Tuning a nanobody against a HEAT repeat protein from Ekhidna

The target was a HEAT repeat-containing protein from Ekhidna. Its site was a helical surface on which leucines, isoleucines, a proline and a tyrosine lay among many acidic side chains and the occasional lysine.

Target sequence: MPIQDQLAYALDRNDQEPNKILAKQIVDAGGEKEIRELISFIETKPNQRAKSDAILTMAYVAELSPKLMAGQIDFLTHQLASSINRVIFGSMIALAHVAHMRKEKLYKALPKIIDAMDDGTVVTRDHGYRIMITLYADERFQEDMFLLIQEQLIKAPSNQLGQYTERLIPVLNKLHLNTLIETLEERRSDVTNEYHINRLNKNLKKLYKLL

Starting nanobody sequence: QVQLVESGGGLVQPGGSLRLSCAASGFTFGKYGPRVMGWFRQAPGQGLEAVAAIYYNGRITYYADSVKGRFTISRDNSKNTLYLQMNSLRAEDTAVYYCAAAKHMIRVNFREANYWGQGTLVTVSS

Structure prediction before any mutation:
Amino acid sequence: MPIQDQLAYALDRNDQEPNKILAKQIVDAGGEKEIRELISFIETKPNQRAKSDAILTMAYVAELSPKLMAGQIDFLTHQLASSINRVIFGSMIALAHVAHMRKEKLYKALPKIIDAMDDGTVVTRDHGYRIMITLYADERFQEDMFLLIQEQLIKAPSNQLGQYTERLIPVLNKLHLNTLIETLEERRSDVTNEYHINRLNKNLKKLYKLL
Amino acid sequence: QVQLVESGGGLVQPGGSLRLSCAASGFTFGKYGPRVMGWFRQAPGQGLEAVAAIYYNGRITYYADSVKGRFTISRDNSKNTLYLQMNSLRAEDTAVYYCAAAKHMIRVNFREANYWGQGTLVTVSS
Repeated sequence: MPIQDQLAYALDRNDQEPNKILAKQIVDAGGEKEIRELISFIETKPNQRAKSDAILTMAYVAELSPKLMAGQIDFLTHQLASSINRVIFGSMIALAHVAHMRKEKLYKALPKIIDAMDDGTVVTRDHGYRIMITLYADERFQEDMFLLIQEQLIKAPSNQLGQYTERLIPVLNKLHLNTLIETLEERRSDVTNEYHINRLNKNLKKLYKLL
Repeated sequence: QVQLVESGGGLVQPGGSLRLSCAASGFTFGKYGPRVMGWFRQAPGQGLEAVAAIYYNGRITYYADSVKGRFTISRDNSKNTLYLQMNSLRAEDTAVYYCAAAKHMIRVNFREANYWGQGTLVTVSS
């Protein structure tokens, strides 16, 4: 059975279970042929639903077995320019899962990743930020990534600021601690939601203890 | 349509100071326009070097190691103008200095910008 016939759209389903099942089958089969088939299918420019399901299947493969998707950085990065929201965030999810294996490649893709985050929904921004954290944890990229992470913390909607901070804390270089505290203190003036303020204050308490 | 016009270059002795200005037009420096402005330079026989950059809200800055402590980037949003204060100038600071504007800070890391000025020459010589 052709791999595109096992996608949710081909089975007349609106849920992701068919795509998750297919992803597991691809991983169990060793997967390289099946991934080439998905890419070839996407390159035929199928309808929006079919393309979305193929990309989301690739994202599930990346989650289950990053190795199988680590060779597809250029393909996935190209998909970030799509007009289809599910293709954008599915590609970003896949990139985030493989980033630790291909850090230099992801660093070079950052201009396109950040462009997609600027126009992206919550899922796209969240997974783009996770790529920045993965690169920040690596000394080679850490200083560059801290500048970009500061930009994200300044821009972050109040409902994402807490999570963004919490992802940074475990990998934070102490040299950046004071600057992070200053950035978050300045956000106090524009964060008005009670839950978001409480999360911000809790994170600031953690950071002050690390001084 | 977008224009970046540098001024303030010239001849100066080692240890001296200059202030470069960049008048911007055709865009608003801010959240929805270019969010970063900066200075690049090219010395004779050398590649392009990022000198300094500033984010539109003034809170994120970049300085090349070779200029830290001597150069200060600033902006005046009411005049849509970028400045570079260059103190304690050295012969190796001799270069053509370019004003630039970019959508994201990462563009500076790759020696890239979306818009460029025409350049102003700074010569540091006794």

All structures and binding effects here were computed, and none was measured in a lab. Numbering runs sequentially along each chain and does not follow an antibody scheme.

The starting binder rested its CDR3 on the target around Pro111 and Ile114, set CDR2 against Glu151 and Ile154, and reached Asp118 and Glu151 with CDR1. Each variant was made from, and compared with, the best design so far, called the template.

Y55E, in CDR2, decreased predicted affinity. The tyrosine had lain against target Glu151 and Ile154, whereas the glutamate found no lasting partner. The binder shifted, and its Arg35 lost a salt bridge to target Asp118. Losing the ring and putting an acid near Glu151 probably both hurt.

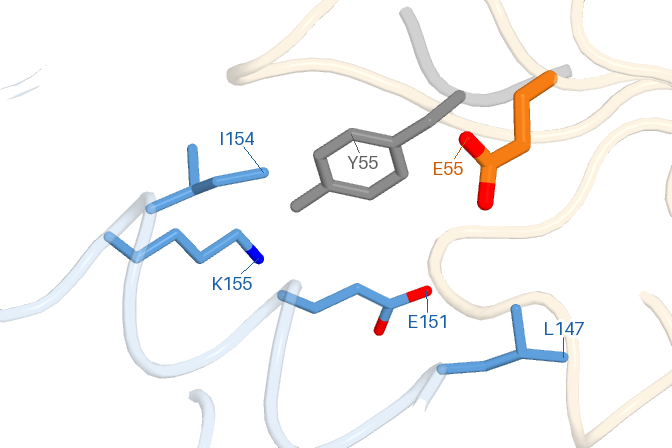
Y55E is shown with the old side chain gray, the new one orange, and target Leu147, Glu151, Ile154 and Lys155 blue. Each close-up shows one of several predicted models, with close polar atoms joined by dashes; only those that persist from model to model count as bonds in the text.

R35H, I60R, T61V and I106Y together decreased predicted affinity sharply. Binder Ile60 had packed against target Gln150, Glu151 and Ile154, and binder Ile106 against target Leu110, Pro111, Ile114 and Leu148. The variant could not be placed reliably. Larger, more polar side chains may have fitted these patches poorly, although Arg35 was gone too.

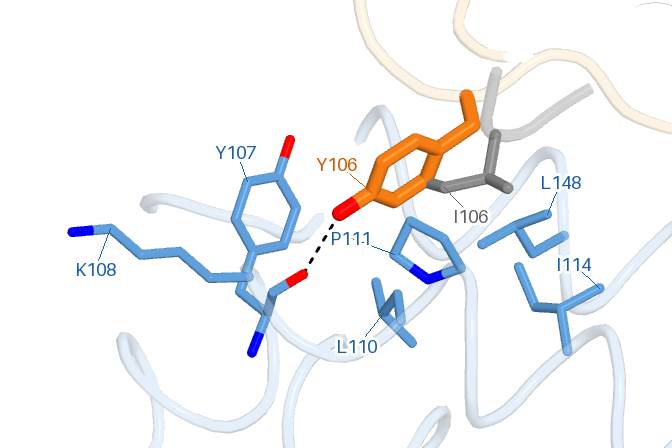
I106Y is shown among target Leu110, Pro111, Ile114 and Leu148.

K31S, R35K, I60V and M105L left predicted affinity essentially unchanged, and the template was kept. Binder Lys35 did not reproduce the arginine's salt bridges to target Asp118 and Glu151, and Val60 lost the isoleucine's packing, while binder Leu105 settled against target Leu147. The contacts did not clearly explain why these losses cost so little.

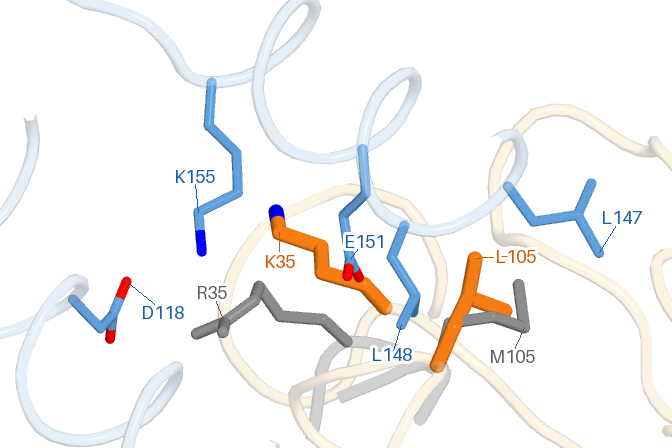
M105L and R35K appear with target Asp118, Leu147, Leu148, Glu151 and Lys155.

With Y55R, R59H, I60V and H104K, predicted affinity decreased greatly, and no dependable binding mode emerged. Binder His104 had touched target Ile114 and hydrogen-bonded to Asp115 and Asp118, while binder Arg59 had paired with target Glu186. A flexible lysine may be a poor substitute for that histidine ring even beside acids, though it was not tested alone.

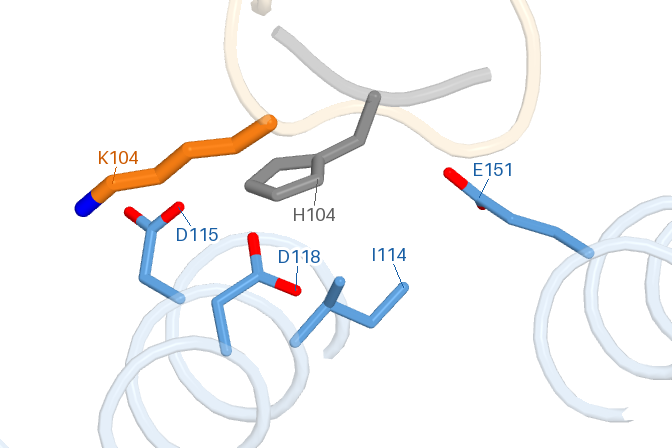
H104K is overlaid on the template's pose beside target Ile114, Asp115 and Asp118.

I60S, H104Q, I106D and R107Y produced a large decrease in predicted affinity. The binder's placement became uncertain. Its Asp106 would have brought a charge into the target's hydrophobic patch, where shedding water is costly, and its Tyr107 could not replace the arginine's salt bridge to target Asp115.

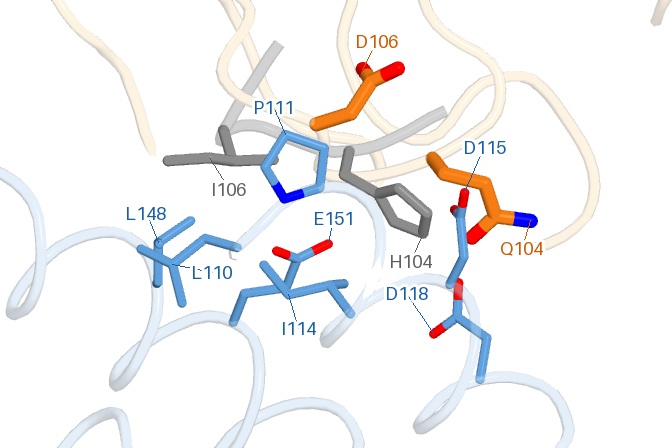
H104Q and I106D are overlaid on the template's pose near target Leu110, Ile114, Asp115, Asp118 and Leu148.

Combining I60K, T61M, H104N and I106L also decreased predicted affinity steeply, leaving no trustworthy new contacts to inspect. Leucine preserved the hydrophobic character of binder position 106, but the Ile60 and His104 side chains were replaced at the same time, so the result said little about leucine itself.

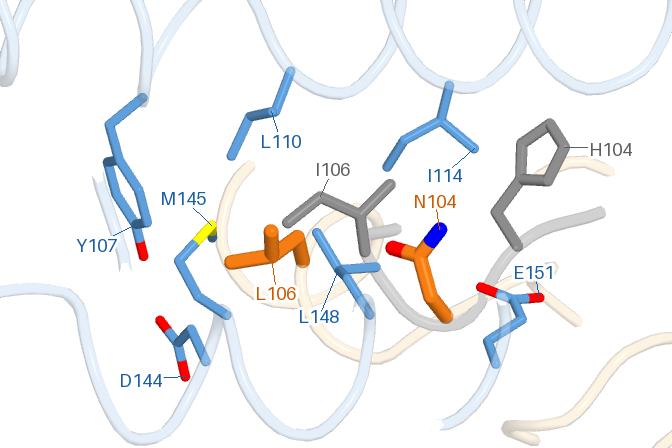
I106L and H104N are drawn with target Leu110, Ile114, Leu148 and Glu151.

Y55A, R59Q, K103E and F110Y strongly decreased predicted affinity. The complex could not be modelled with confidence. Binder Phe110 had covered target Tyr107, Lys108 and Pro111, and tyrosine kept its ring. The other replacements removed packing and made the binder more negative opposite an acidic surface, a plausible but unproven cause.

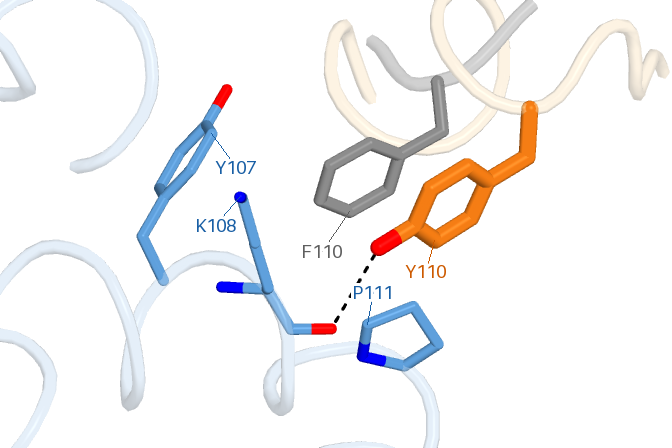
F110Y is shown beside target Tyr107, Lys108 and Pro111.

R35D, in CDR1, increased predicted affinity, and this variant became the template. The arginine had bridged to target Asp118 and Glu151 but sat close to the positive Lys155. Aspartate paired with that lysine instead. Elsewhere, binder Arg59 gained a salt bridge to target Glu182, and binder His104 lost its hydrogen bond to target Asp115. Turning a repulsion into an attraction may have helped, at a spot offering partners for either charge.

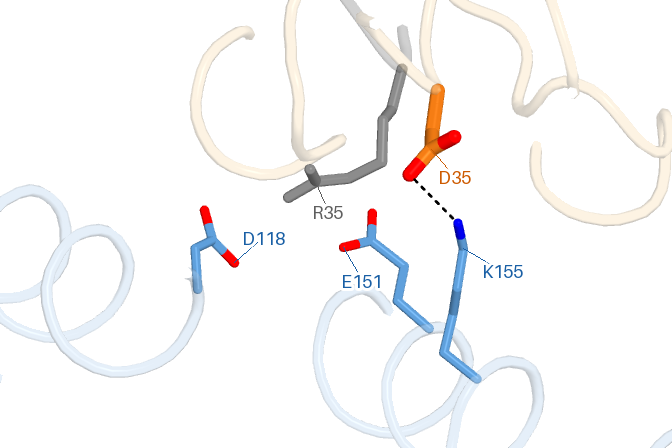
R35D is shown with target Asp118, Glu151 and Lys155.

D35W decreased predicted affinity sharply. Tryptophan lay across target Glu151, Ile154 and Lys155 but gave up the salt bridge, and binder Tyr55, Arg59 and Ile60 each lost some packing. A bulky neutral ring seemed poorly suited to this charged spot and may have disturbed CDR2.

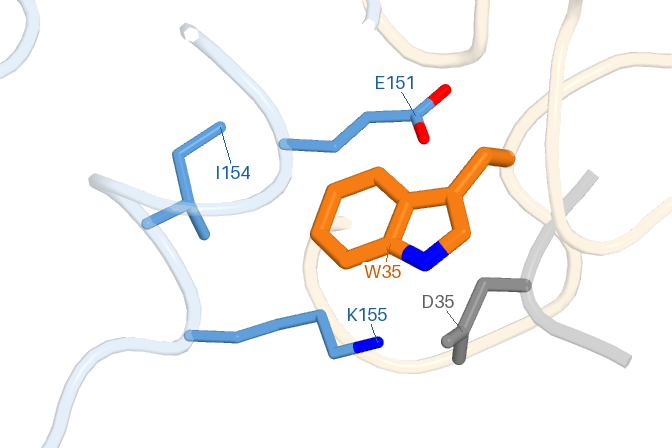
D35W appears next to target Glu151, Ile154 and Lys155.

For D35Y, N57Y, K103E and M105N, the decrease in predicted affinity was again large. No reliable arrangement was found. Tyrosine could not keep the salt bridge to target Lys155, binder Glu103 would have faced target Asp118, and asparagine replaced a methionine that had rested on target Leu147 and Glu151. Any of these could have contributed.

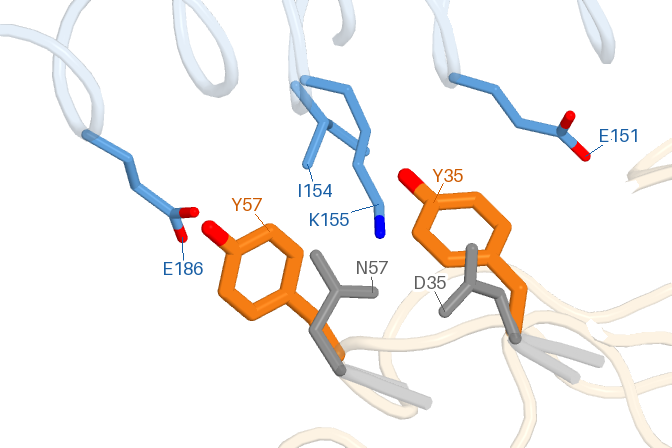
N57Y and D35Y are overlaid on the template's pose near target Glu151, Ile154, Lys155 and Glu186.

M105F, R107P, V108G and N109L, all in CDR3, increased predicted affinity and were carried forward. Binder Phe105 stayed on target Leu147, though without the earlier backbone hydrogen bond to Glu151. Binder Pro107 traded the arginine's contacts with target Pro111 and Asp115 for packing against Asp144 and Leu147. Binder Gly108 made a backbone hydrogen bond to target Asp144, previously the partner of binder Asn109. Binder Leu109 covered target Tyr107, Lys108 and Pro111, while binder Phe110 let go of that tyrosine. Proline and glycine may have reshaped the loop to present more hydrophobic surface, but the gain belonged to the whole set.

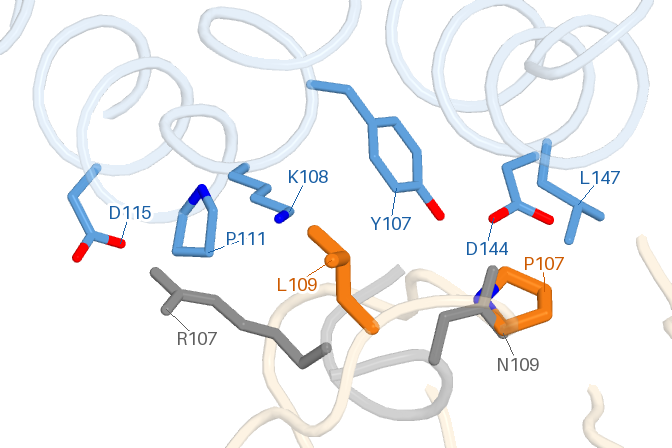
N109L and R107P are drawn with target Tyr107, Lys108, Pro111, Asp115, Asp144 and Leu147.

With D35K, A102L, E112G and N114D, predicted affinity increased, giving a new template. Binder Asp35 had paired with target Lys155 while lying near the like-charged Glu151. Lysine reversed the compromise, bridging to Asp118 and Glu151 while lying near Lys155. Binder Lys31 also gained a salt bridge to target Asp119, and binder Tyr56 a hydrogen bond to target Glu151, as binder Tyr55 and His104 lost contacts. The other three replacements made no lasting contact but could have acted through loop shape. Since Lys35 had formed no bridges in an earlier variant, its value probably depended on context.

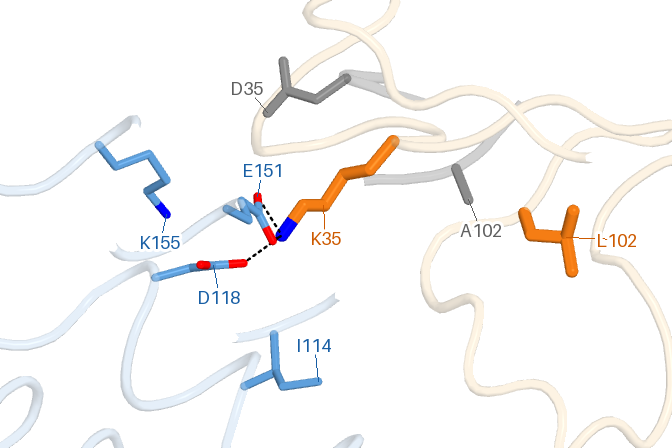
D35K and A102L appear with target Ile114, Asp118, Glu151 and Lys155.

Y32N, Y55N, I60A and F105W greatly decreased predicted affinity. The binder adopted a different pose, with its Ala60 and Trp105 both on target Leu147. The packing of binder Ile60 against target Gln150, Glu151 and Ile154 was gone, which may have removed an anchor, though the larger Trp105 could also have driven the move.

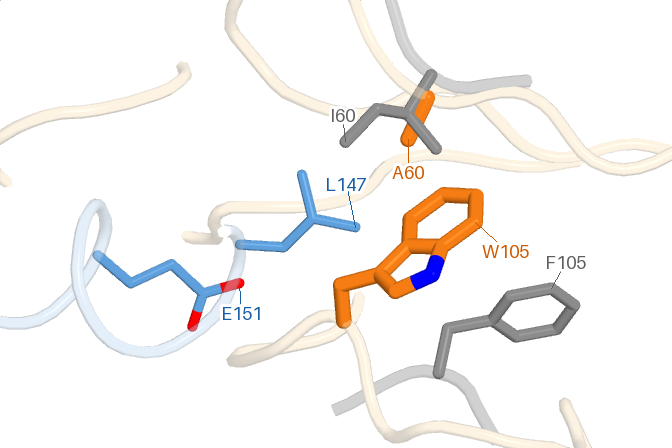
I60A and F105W are shown near target Leu147 and Glu151, with the old binder laid onto the new pose.

Y55R, Y56R, I106Y and G108K brought a steep decrease in predicted affinity. The new contacts were too uncertain to read. In the template, binder Ile106 had nestled against target Tyr107, Leu110, Pro111 and Asp144, and the backbone of binder Gly108 had bonded to target Tyr107 and Asp144. Bigger side chains may have crowded this close approach, and extra positive charge did not rescue the variant.

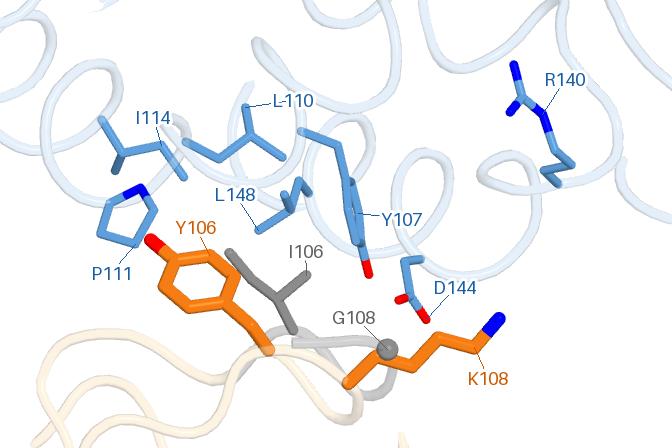
I106Y and G108K are drawn with target Tyr107, Leu110, Pro111, Arg140 and Asp144.

Y32F, Y56F, K103R and L109I decreased predicted affinity sharply, although each was chemically conservative. Binder Arg103 kept the salt bridge to target Asp115. However, binder Phe56 lacked the hydroxyl to bond with target Glu151, and binder Ile109 touched target Tyr107 and Pro111 but no longer Lys108. Either loss might have mattered.

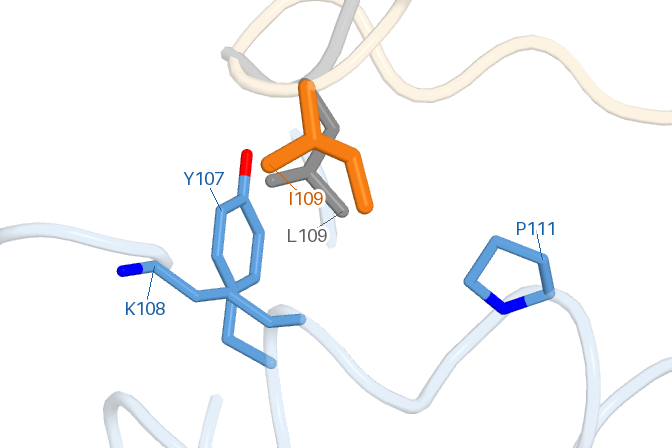
L109I is shown beside target Tyr107, Lys108 and Pro111.

The best design overall was the variant that introduced D35K, A102L, E112G and N114D. Relative to the start it carried R35K, A102L, M105F, R107P, V108G, N109L, E112G and N114D, with much higher predicted affinity and a confidently modelled interface.

Final sequence: QVQLVESGGGLVQPGGSLRLSCAASGFTFGKYGPKVMGWFRQAPGQGLEAVAAIYYNGRITYYADSVKGRFTISRDNSKNTLYLQMNSLRAEDTAVYYCAALKHFIPGLFRGADYWGQGTLVTVSS

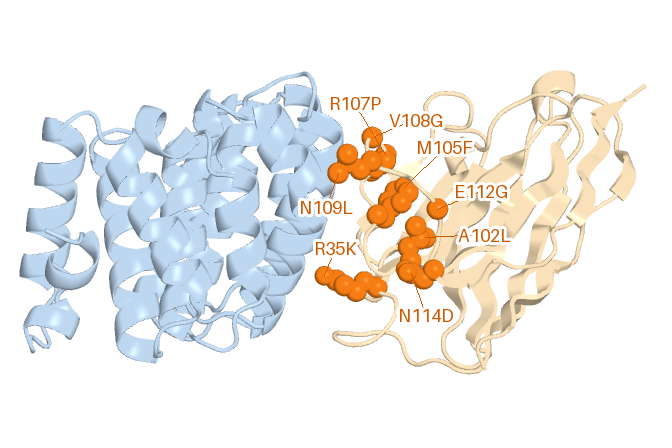
The final complex is shown with the target pale blue, the binder pale orange, and side chains that differ from the start as orange spheres.

For this target, the predictions favored a largely hydrophobic CDR3, with Phe105, Ile106, Pro107 and Leu109 covering the surface around target Tyr107, Pro111 and Leu147, and binder Gly108 offering its backbone for hydrogen bonds. In CDR2, Ile60 supplied packing near target Ile154. Polar and basic groups met the target's acids, pairing binder Lys31 with Asp119, binder Lys103 and His104 with Asp115, binder Tyr56 with Glu151, and binder Arg59 with Glu186. Binder position 35 could carry either charge, depending on its surroundings.

The predictions most clearly disfavored tryptophan at binder position 35 and glutamate at 55, each tested alone. On the weaker evidence of combined replacements, they also argued against changing the binder's His104 or Ile106, putting charged or very small residues at 60, enlarging Gly108, or assuming that conservative swaps at Tyr56 and Leu109 are harmless.